Side-chain swaps in a minibinder against a Bradyrhizobium HAD-IIIA family hydrolase

The target is a HAD-IIIA family hydrolase from Bradyrhizobium, possibly a single domain of it.

Target sequence: MKPVVFFDRDGVLNEDHGYLFEPGKLQWIEGAREAVKTVNDAGYLAFVVTNQSGVARGFYAEPDVEVLHRGMSDELAKVGARIDAFEYCPHHPNAVVAQYRVACVCRKPGPGMLRMLLGRMPSMSREAF

Starting binder sequence: QEWRFIPVIVKPPELGDIAPQKVYILLDKDGNPIIVVVSPNASDEEIEETMEQAIKIYERIFQ

The two are predicted to dock like this:
Amino acid sequence: MKPVVFFDRDGVLNEDHGYLFEPGKLQWIEGAREAVKTVNDAGYLAFVVTNQSGVARGFYAEPDVEVLHRGMSDELAKVGARIDAFEYCPHHPNAVVAQYRVACVCRKPGPGMLRMLLGRMPSMSREAF
Amino acid sequence: QEWRFIPVIVKPPELGDIAPQKVYILLDKDGNPIIVVVSPNASDEEIEETMEQAIKIYERIFQ
């Protein structure tokens, strides 16, 4: 098994301006591309995990997400960095687009499992960098 | 699969100089670290969803 870094996408790698899908509107967070390079050089796998509810809401399509992710890979390559896998979930239980109105396939078992493993979240110290 | 959560007080050096983020470390049953990076503005629910999504993907790849 290998050590892994999972990056959320919006607000971690790119600025979060809501429903980003157009490559020309991509804005990198300061230091994000260099951080991916550092993760690569340290021998970690680098994954992106993201919920893309804009697909479920009909604002854009899965191919638009995939085009953006390829563009992000191209930009990362310019600094010698790579994401080893992009994983996205286009589904939502309340999806406007019927094919994406699914609660369970690519979504997690539910937030209750993690809270049970960690106890009540308010009692634990958490720090942002 | 059993996961242990470790709150991070100090940014792991593997993350370099990235702008401020929330960082979490999970350990698998063998003690292997999984680092999860989320937005500093992420809610507790968004953090939990991201961490559970990461666990699901990790288990799928490494079983």
């Amino acid at each position: 098994m290998k050590p892994v870094v999972f990056f959320d996408r919006d607000g971690v790698l790119n600025e979060d301006h809501g429903y980003l899908f157009e490559p020309g509107k991509l804005q990198w967070i300061e230091g994000a591309r260099e951080a991916v390079k550092t993760v690569n050089d340290a021998g970690y796998l680098a994954f992106v995990v993201t919920n893309q509810s804009g697909v479920a809401r009909g604002f854009y399509a899965e191919p638009d997400v995939e085009v953006l992710h390829r563009g992000m890979s191209d930009e990362l390559a310019k600094v010698g960095a790579r994401i080893d896998a992009f994983e996205y979930c286009p589904h939502h239980p309340n999806a406007v687009v019927a094919q994406y109105r699914v609660a369970c396939v690519c979504r997690k078992p539910g937030p209750g499992m993690l809270r049970m493993l960690l106890g009540r979240m308010p009692s634990m110290s958490r720090e942002a960098f | 699969q059993e996961w242990r959560f470790i709150p991070v007080i100090v940014k792991p050096p593997e993350l370099g100089d990235i702008a401020p983020q929330k960082v979490y470390i999970l350990l698998d049953k063998d003690g292997n670290p999984i680092i999860v990076v989320v937005s500093p503005n992420a809610s507790d629910e968004e953090i939990e969803e991201t961490m559970e999504q990461a666990i699901k993907i990790y288990e799928r790849i490494f079983q």

All structures and outcomes described here are computed predictions, and none has been verified by measurement.

For the T50K and K56R variant of the starting binder, the interface is predicted to bind better. The binder's helical Thr50 only grazes target Asp8 and Val49. Lys50 lies against both, forming a salt bridge with Asp8 and a hydrogen bond to the Val49 backbone. Arg56 keeps the hydrogen bond that Lys56 makes to the target's Val105 backbone. The lysine's reach and charge plausibly explain the gain, which comes despite lost contacts with target Phe129, but neither swap is tested alone. This variant becomes the parent sequence.

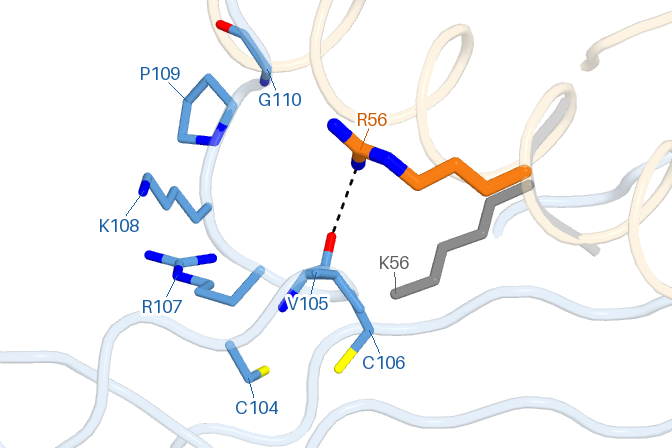
The K56R swap near target Val105 and Lys108, with the old side chain in gray, the new one in orange and target residues in blue. Throughout, dashed lines are the polar contacts of just the one model drawn; some don't hold up in repeat predictions, and the text doesn't count them.

In the next step, F5L, E14L and K50A are expected to leave the complex about as stable as before. In a binder loop, Leu14 settles against target Thr38, Val39 and Tyr44, where Glu14 only brushes Ala35 and Thr38. Ala50 gives up the lysine's contacts, including the salt bridge, and Leu5 loses the faint contact of Phe5 with target Leu118 and Met124. Gains and losses may cancel, and the parent sequence stays.

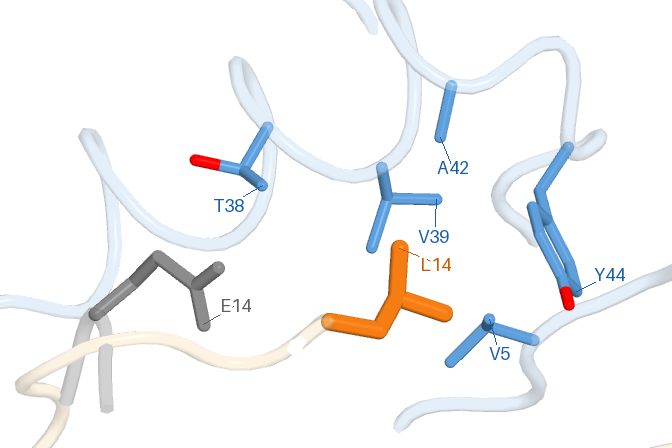
The E14L swap with target Thr38, Val39 and Tyr44.

With W3Q, K22D and V37K, the predicted consequence is that binding worsens greatly. The variant has no reliable placement on the target. In the parent, binder Trp3 rests on target Leu117, while Lys22 has no lasting contact. Binder Val37, on the third strand, pairs with the backbone of target Phe6 and Asp8 and lies against Phe7. A charge in that nonpolar spot is a likely liability, although the other swaps may contribute. None is kept.

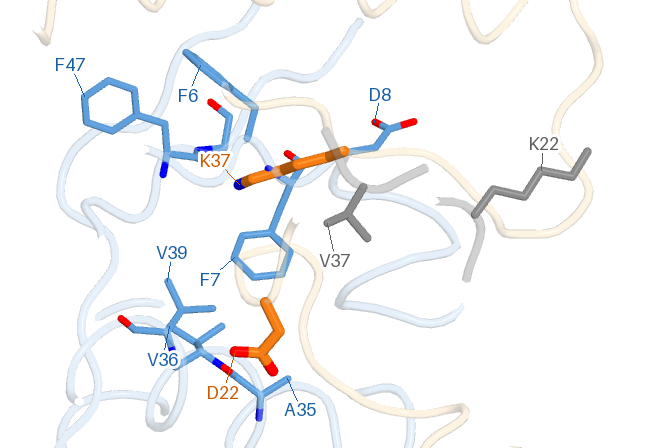
The V37K and K22D swaps on the parent's pose, with target Phe6, Phe7 and Asp8.

The step to L15M and I61V is a predicted regression from the parent sequence. Binder Met15, like Leu15, only skims target Ala35. The binder shifts, and its shorter Val61 leaves target Phe47, which Ile61 covers, for marginal contact with Leu114 and Leu118. Losing that aromatic partner may account for the decline. Both swaps are dropped.

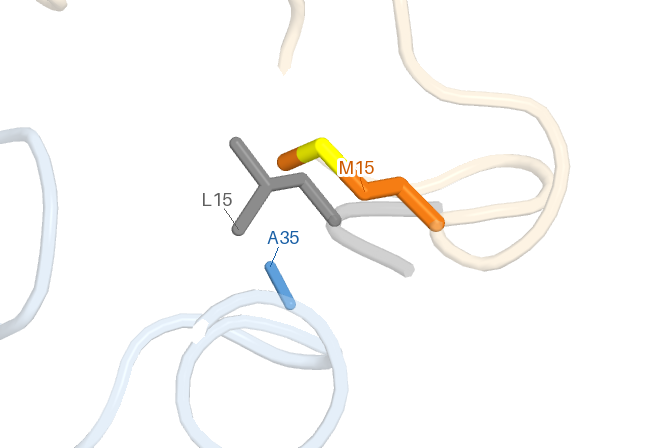
The L15M swap with target Ala35.

Assuming the binder acquires L26M and I55V, the modelled complex is about as stable as before. Neither leucine nor methionine at position 26, on the second strand, holds a contact with the target. Val55 loses only the light touch of Ile55 on target Met113 and Leu117. Both positions appear peripheral to the interface, and the parent sequence is retained.

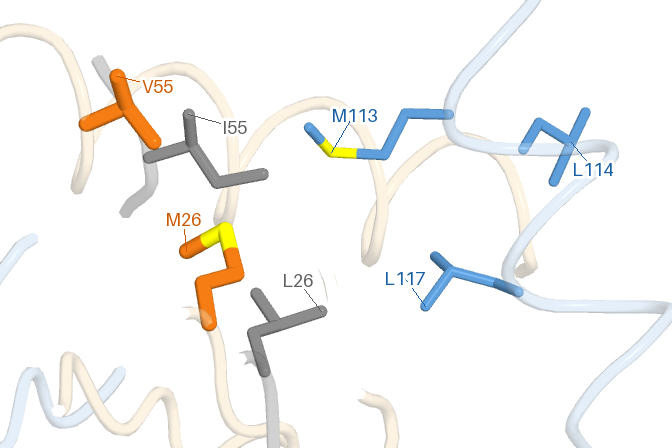
The I55V and L26M swaps with target Met113, Leu114 and Leu117.

With E49M, Q53E and R56S in the binder helix, predicted binding suffers. Met49 cannot make the salt bridge of Glu49 with target Arg107. Gln53 sits against target Val49 and hydrogen-bonds to Asn51 and the Cys106 backbone, whereas Glu53 only grazes them, perhaps because it lacks the amide donor. Ser56 no longer reaches the target's Val105 backbone. Each swap removes polar bonding, so the loss cannot be assigned to one, and all are discarded.

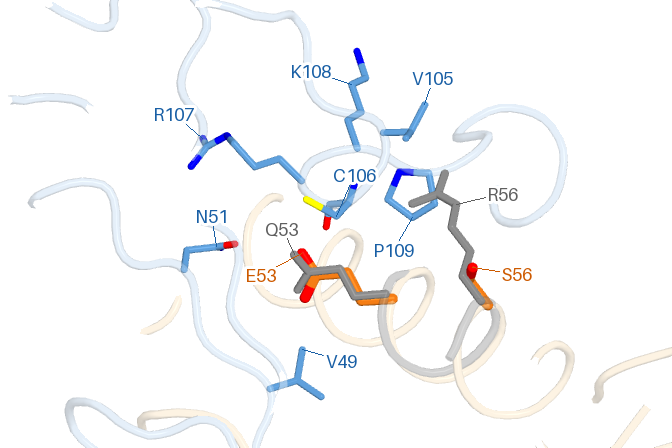
The Q53E and R56S swaps with target Val49, Asn51, Val105 and Cys106.

For the L26V, A54L and I61V variant, the interface is predicted to bind far worse. No dependable arrangement of the complex emerges. In the parent, binder Leu26 is clear of the target, Ala54 lies against target Phe6, and Ile61 meets Phe47. Leucine may crowd the space that alanine fills, compounding the shortening at position 61, but this is an inference. The parent sequence stands.

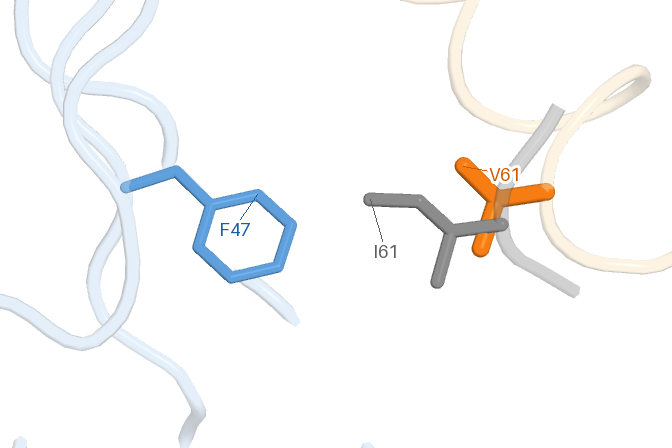
The I61V swap on the parent's pose, with target Phe47.

The loop swaps E14L, D17A and Q21V are expected to strengthen the complex. Binder Leu14 again finds target Val39 and Tyr44, a nonpolar patch that should suit it better than glutamate. Ala17 lightly touches target Glu30 and Gly31, where Asp17 makes no lasting contact, and Val21, like Gln21, grazes Val12. Contacts with target Leu114 and Phe47 slip elsewhere. Leu14, now alongside an intact Lys50, is the likeliest contributor, though it is not isolated. All three enter the parent sequence.

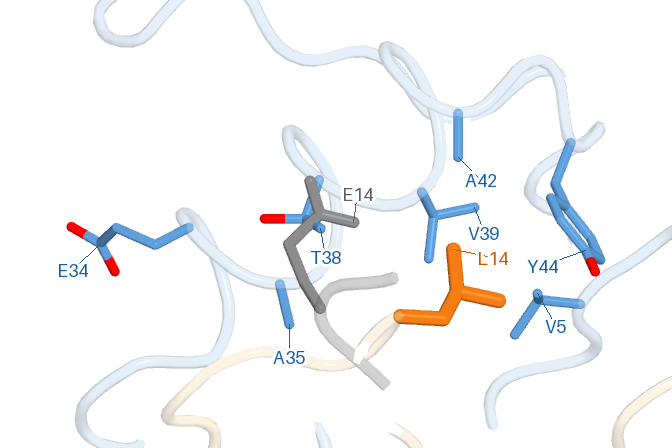
The E14L swap with target Ala35, Thr38, Val39 and Tyr44.

When K11Y, I47V and Y58F are introduced, predicted binding worsens. Binder positions 11 and 47 have no stable target contact before or after. Phe58 keeps the hold of Tyr58 on target Val4 and Phe6 but loses Met1. Elsewhere, binder Leu14 leaves target Val39 and Trp3 gains Leu117. These modest changes do not clearly explain the result, and the swaps are set aside.

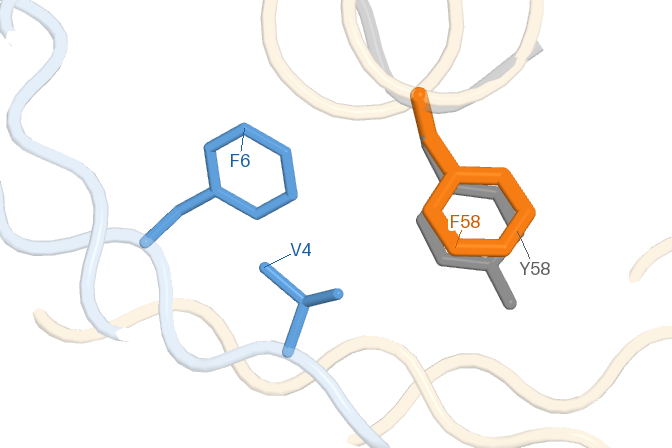
The Y58F swap with target Val4 and Phe6.

The step to A19L, V36K and Y58L is a large predicted regression from the parent sequence. The binder's position on the target becomes uncertain. In the parent, Ala19 makes a backbone hydrogen bond with target Glu30, Val36 grazes Phe6, and Tyr58 spans Met1, Val4 and Phe6. A bulkier loop residue, a charge on the pairing strand and the loss of a ring could each be responsible. None is carried forward.

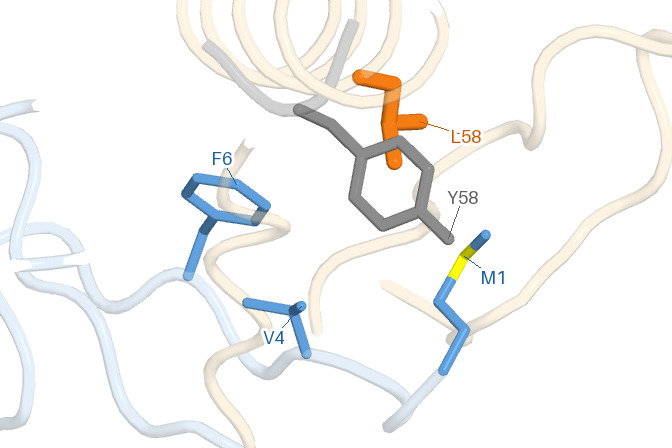
The Y58L swap on the parent's pose, with target Met1, Val4 and Phe6.

Should the binder acquire V38D, K50Y and A54Q, the complex is predicted to be far less stable. No credible binding geometry is found. Binder Val38 lies near target Asp8 and Val12, so an aspartate there may be repelled just as Tyr50 removes the salt bridge to Asp8. Gln54 also brings a long polar side chain to where alanine meets target Phe6. The parent sequence is unchanged.

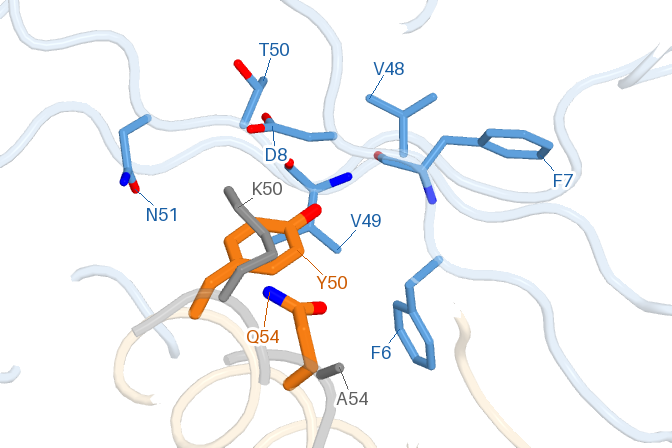
The K50Y and A54Q swaps on the parent's pose, with target Phe6, Asp8 and Val49.

With L15V, A17L and V37L, predicted binding suffers greatly. Binder Val15 loses the contact that Leu15 makes with target Phe7 in this parent, while Leu17 reaches Ala35. Leu37 preserves the strand pairing and the Phe7 contact, and adds target Val5. However, the binder shifts, Leu14 leaves target Tyr44, and Ala19 loses its backbone bond to Glu30. The added contacts seem not to compensate for a loosened loop, and the swaps are dropped.

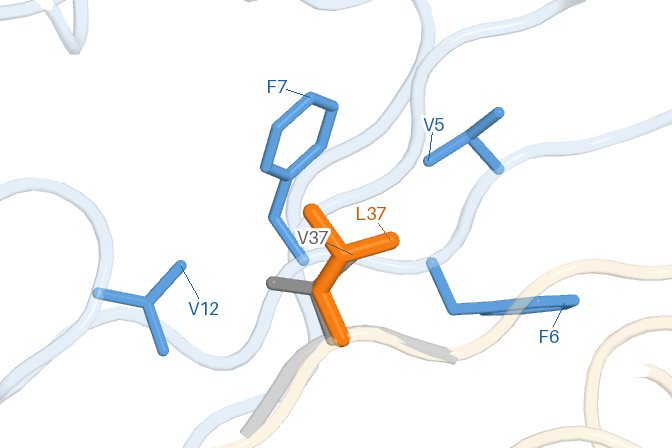
The V37L swap with target Val5, Phe6 and Phe7.

For the S39N, E49A and A54V variant, the interface is predicted to bind about as well as the parent. Binder Asn39 keeps the serine's contact with target Gly11 and adds a hydrogen bond to the Asp10 backbone. Glu49 is only loosely engaged with target Asn51 and Arg107 here, so alanine sacrifices little. Val54 stays against target Phe6 as the binder shifts, suggesting some room beyond alanine. The parent sequence is kept.

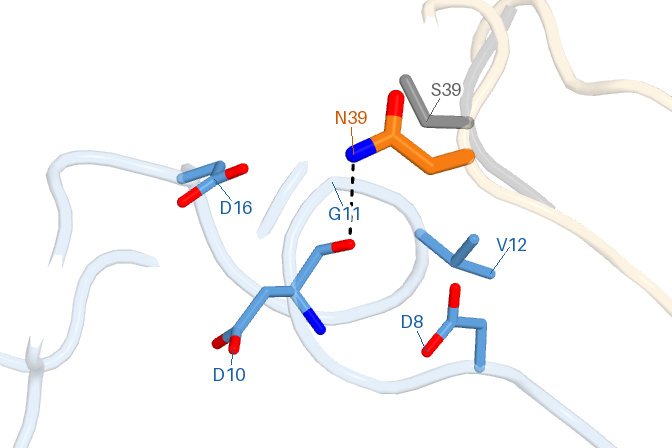
The S39N swap with target Asp10 and Gly11.

The swaps I6L, P33R and I61R are expected to strengthen the complex. Binder position 6 stays clear of the target. Pro33 rests on target Pro3, whereas Arg33 makes a backbone hydrogen bond with Val4, extending the strand pairing, probably because it has the amide hydrogen that proline lacks. Arg61 keeps the isoleucine's contact with target Phe47 and adds a salt bridge to Glu87, while binder Ile57 regains Phe47. Either arginine could drive the gain. All three swaps join the parent sequence.

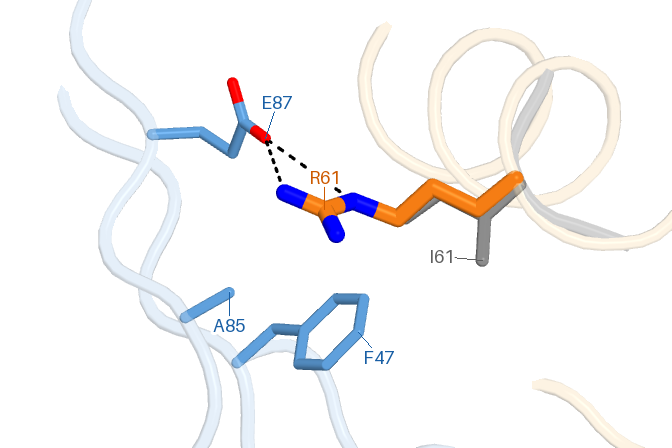
The I61R swap with target Phe47, Ala85 and Glu87.

With F5L, V8A, S39P and Y58F, the predicted consequence is that binding improves. Binder Pro39 fits against target Asp8, Gly11 and Val12, where serine meets only Gly11. Leu5 trades the contacts of Phe5 with target Leu117 and Leu118 for Met124, and position 8 remains unengaged. Phe58 adds target Met1 to Val4 and Phe6. Because Y58F earlier accompanies a decline and F5L a neutral result, the proline is an attractive but unproven explanation. This variant becomes the parent sequence.

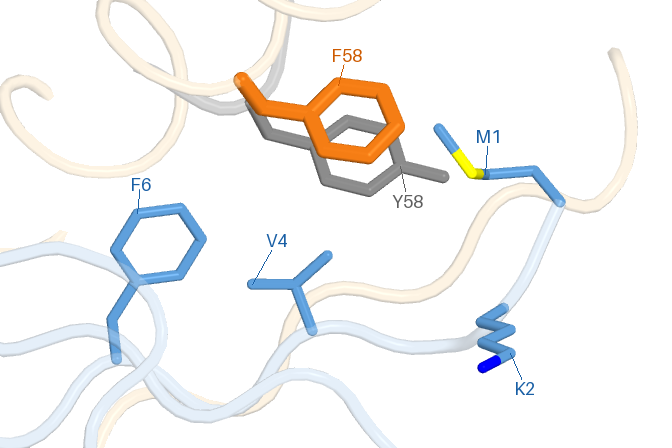
The Y58F swap with target Met1, Val4 and Phe6.

The step to A8L, P39S, Q53R and R61I is a predicted regression from the parent sequence. Binder Leu8 gains target Met124 and Ala128, and Arg53 adds Cys106 while keeping the glutamine's contacts with Val49 and Asn51. However, Ser39 retreats to target Gly11 alone, and Ile61 keeps Phe47 but loses the Glu87 salt bridge. Binder Lys50 and Phe62 also lose some packing. The two reversions probably outweigh the new contacts, and none of the swaps is kept.

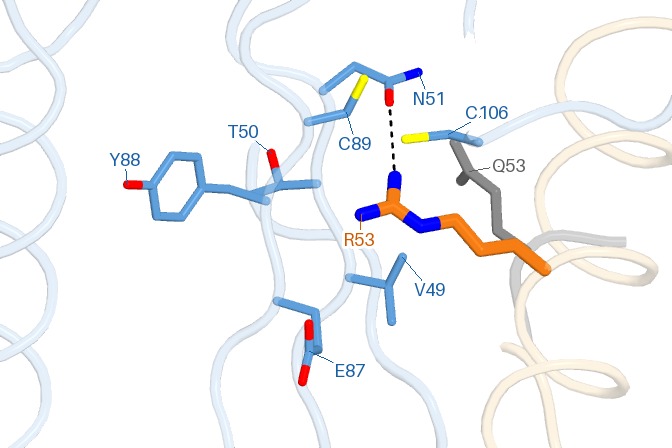
The Q53R swap with target Val49, Asn51 and Cys106.

The best design overall is the parent sequence that emerges from F5L, V8A, S39P and Y58F. It also carries I6L, E14L, D17A, Q21V, P33R, T50K, K56R and I61R. It is predicted to bind far better than the starting binder, with a confidently modelled interface.

Final binder sequence: QEWRLLPAIVKPPLLGAIAPVKVYILLDKDGNRIIVVVPPNASDEEIEEKMEQAIRIFERRFQ

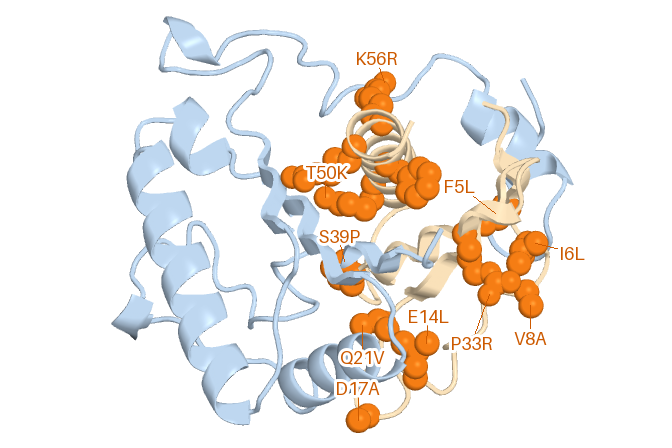
The final complex, with the target in pale blue, the binder in pale orange and side chains that differ from the start as orange spheres.

The predictions favor a binder that pairs a strand with target Val4 to Asp8, using a backbone donor at binder position 33 and nonpolar Ile34, Ile35 and Val37. Proline at position 39 suits the adjoining target loop at Gly11 and Val12. In the binder's long loop, Leu14 covers target Val39 and Tyr44, Leu15 meets Phe7, Ile18 lies along Gly31, Ala32 and Ala35, and Ala19 bonds to the Glu30 backbone.

On the binder helix, the predictions favor a small residue at position 54, Ile57, and aromatic rings at 58 and 62, which together cover the nonpolar surface around target Met1, Val4, Phe6 and Phe47. Long polar side chains border this patch: Lys50 pairs with target Asp8, Gln53 with Asn51, Arg56 with the Val105 backbone, and Arg60 and Arg61 with Glu87.

The changes to avoid, each seen only in combination with others, are charges at binder positions 36 to 38, leucine or glutamine at 54, loss of the ring at 58, valine at 15 or 61, and removal of the helix's polar bonds. Extra contacts are not expected to help when they come at the cost of these anchors.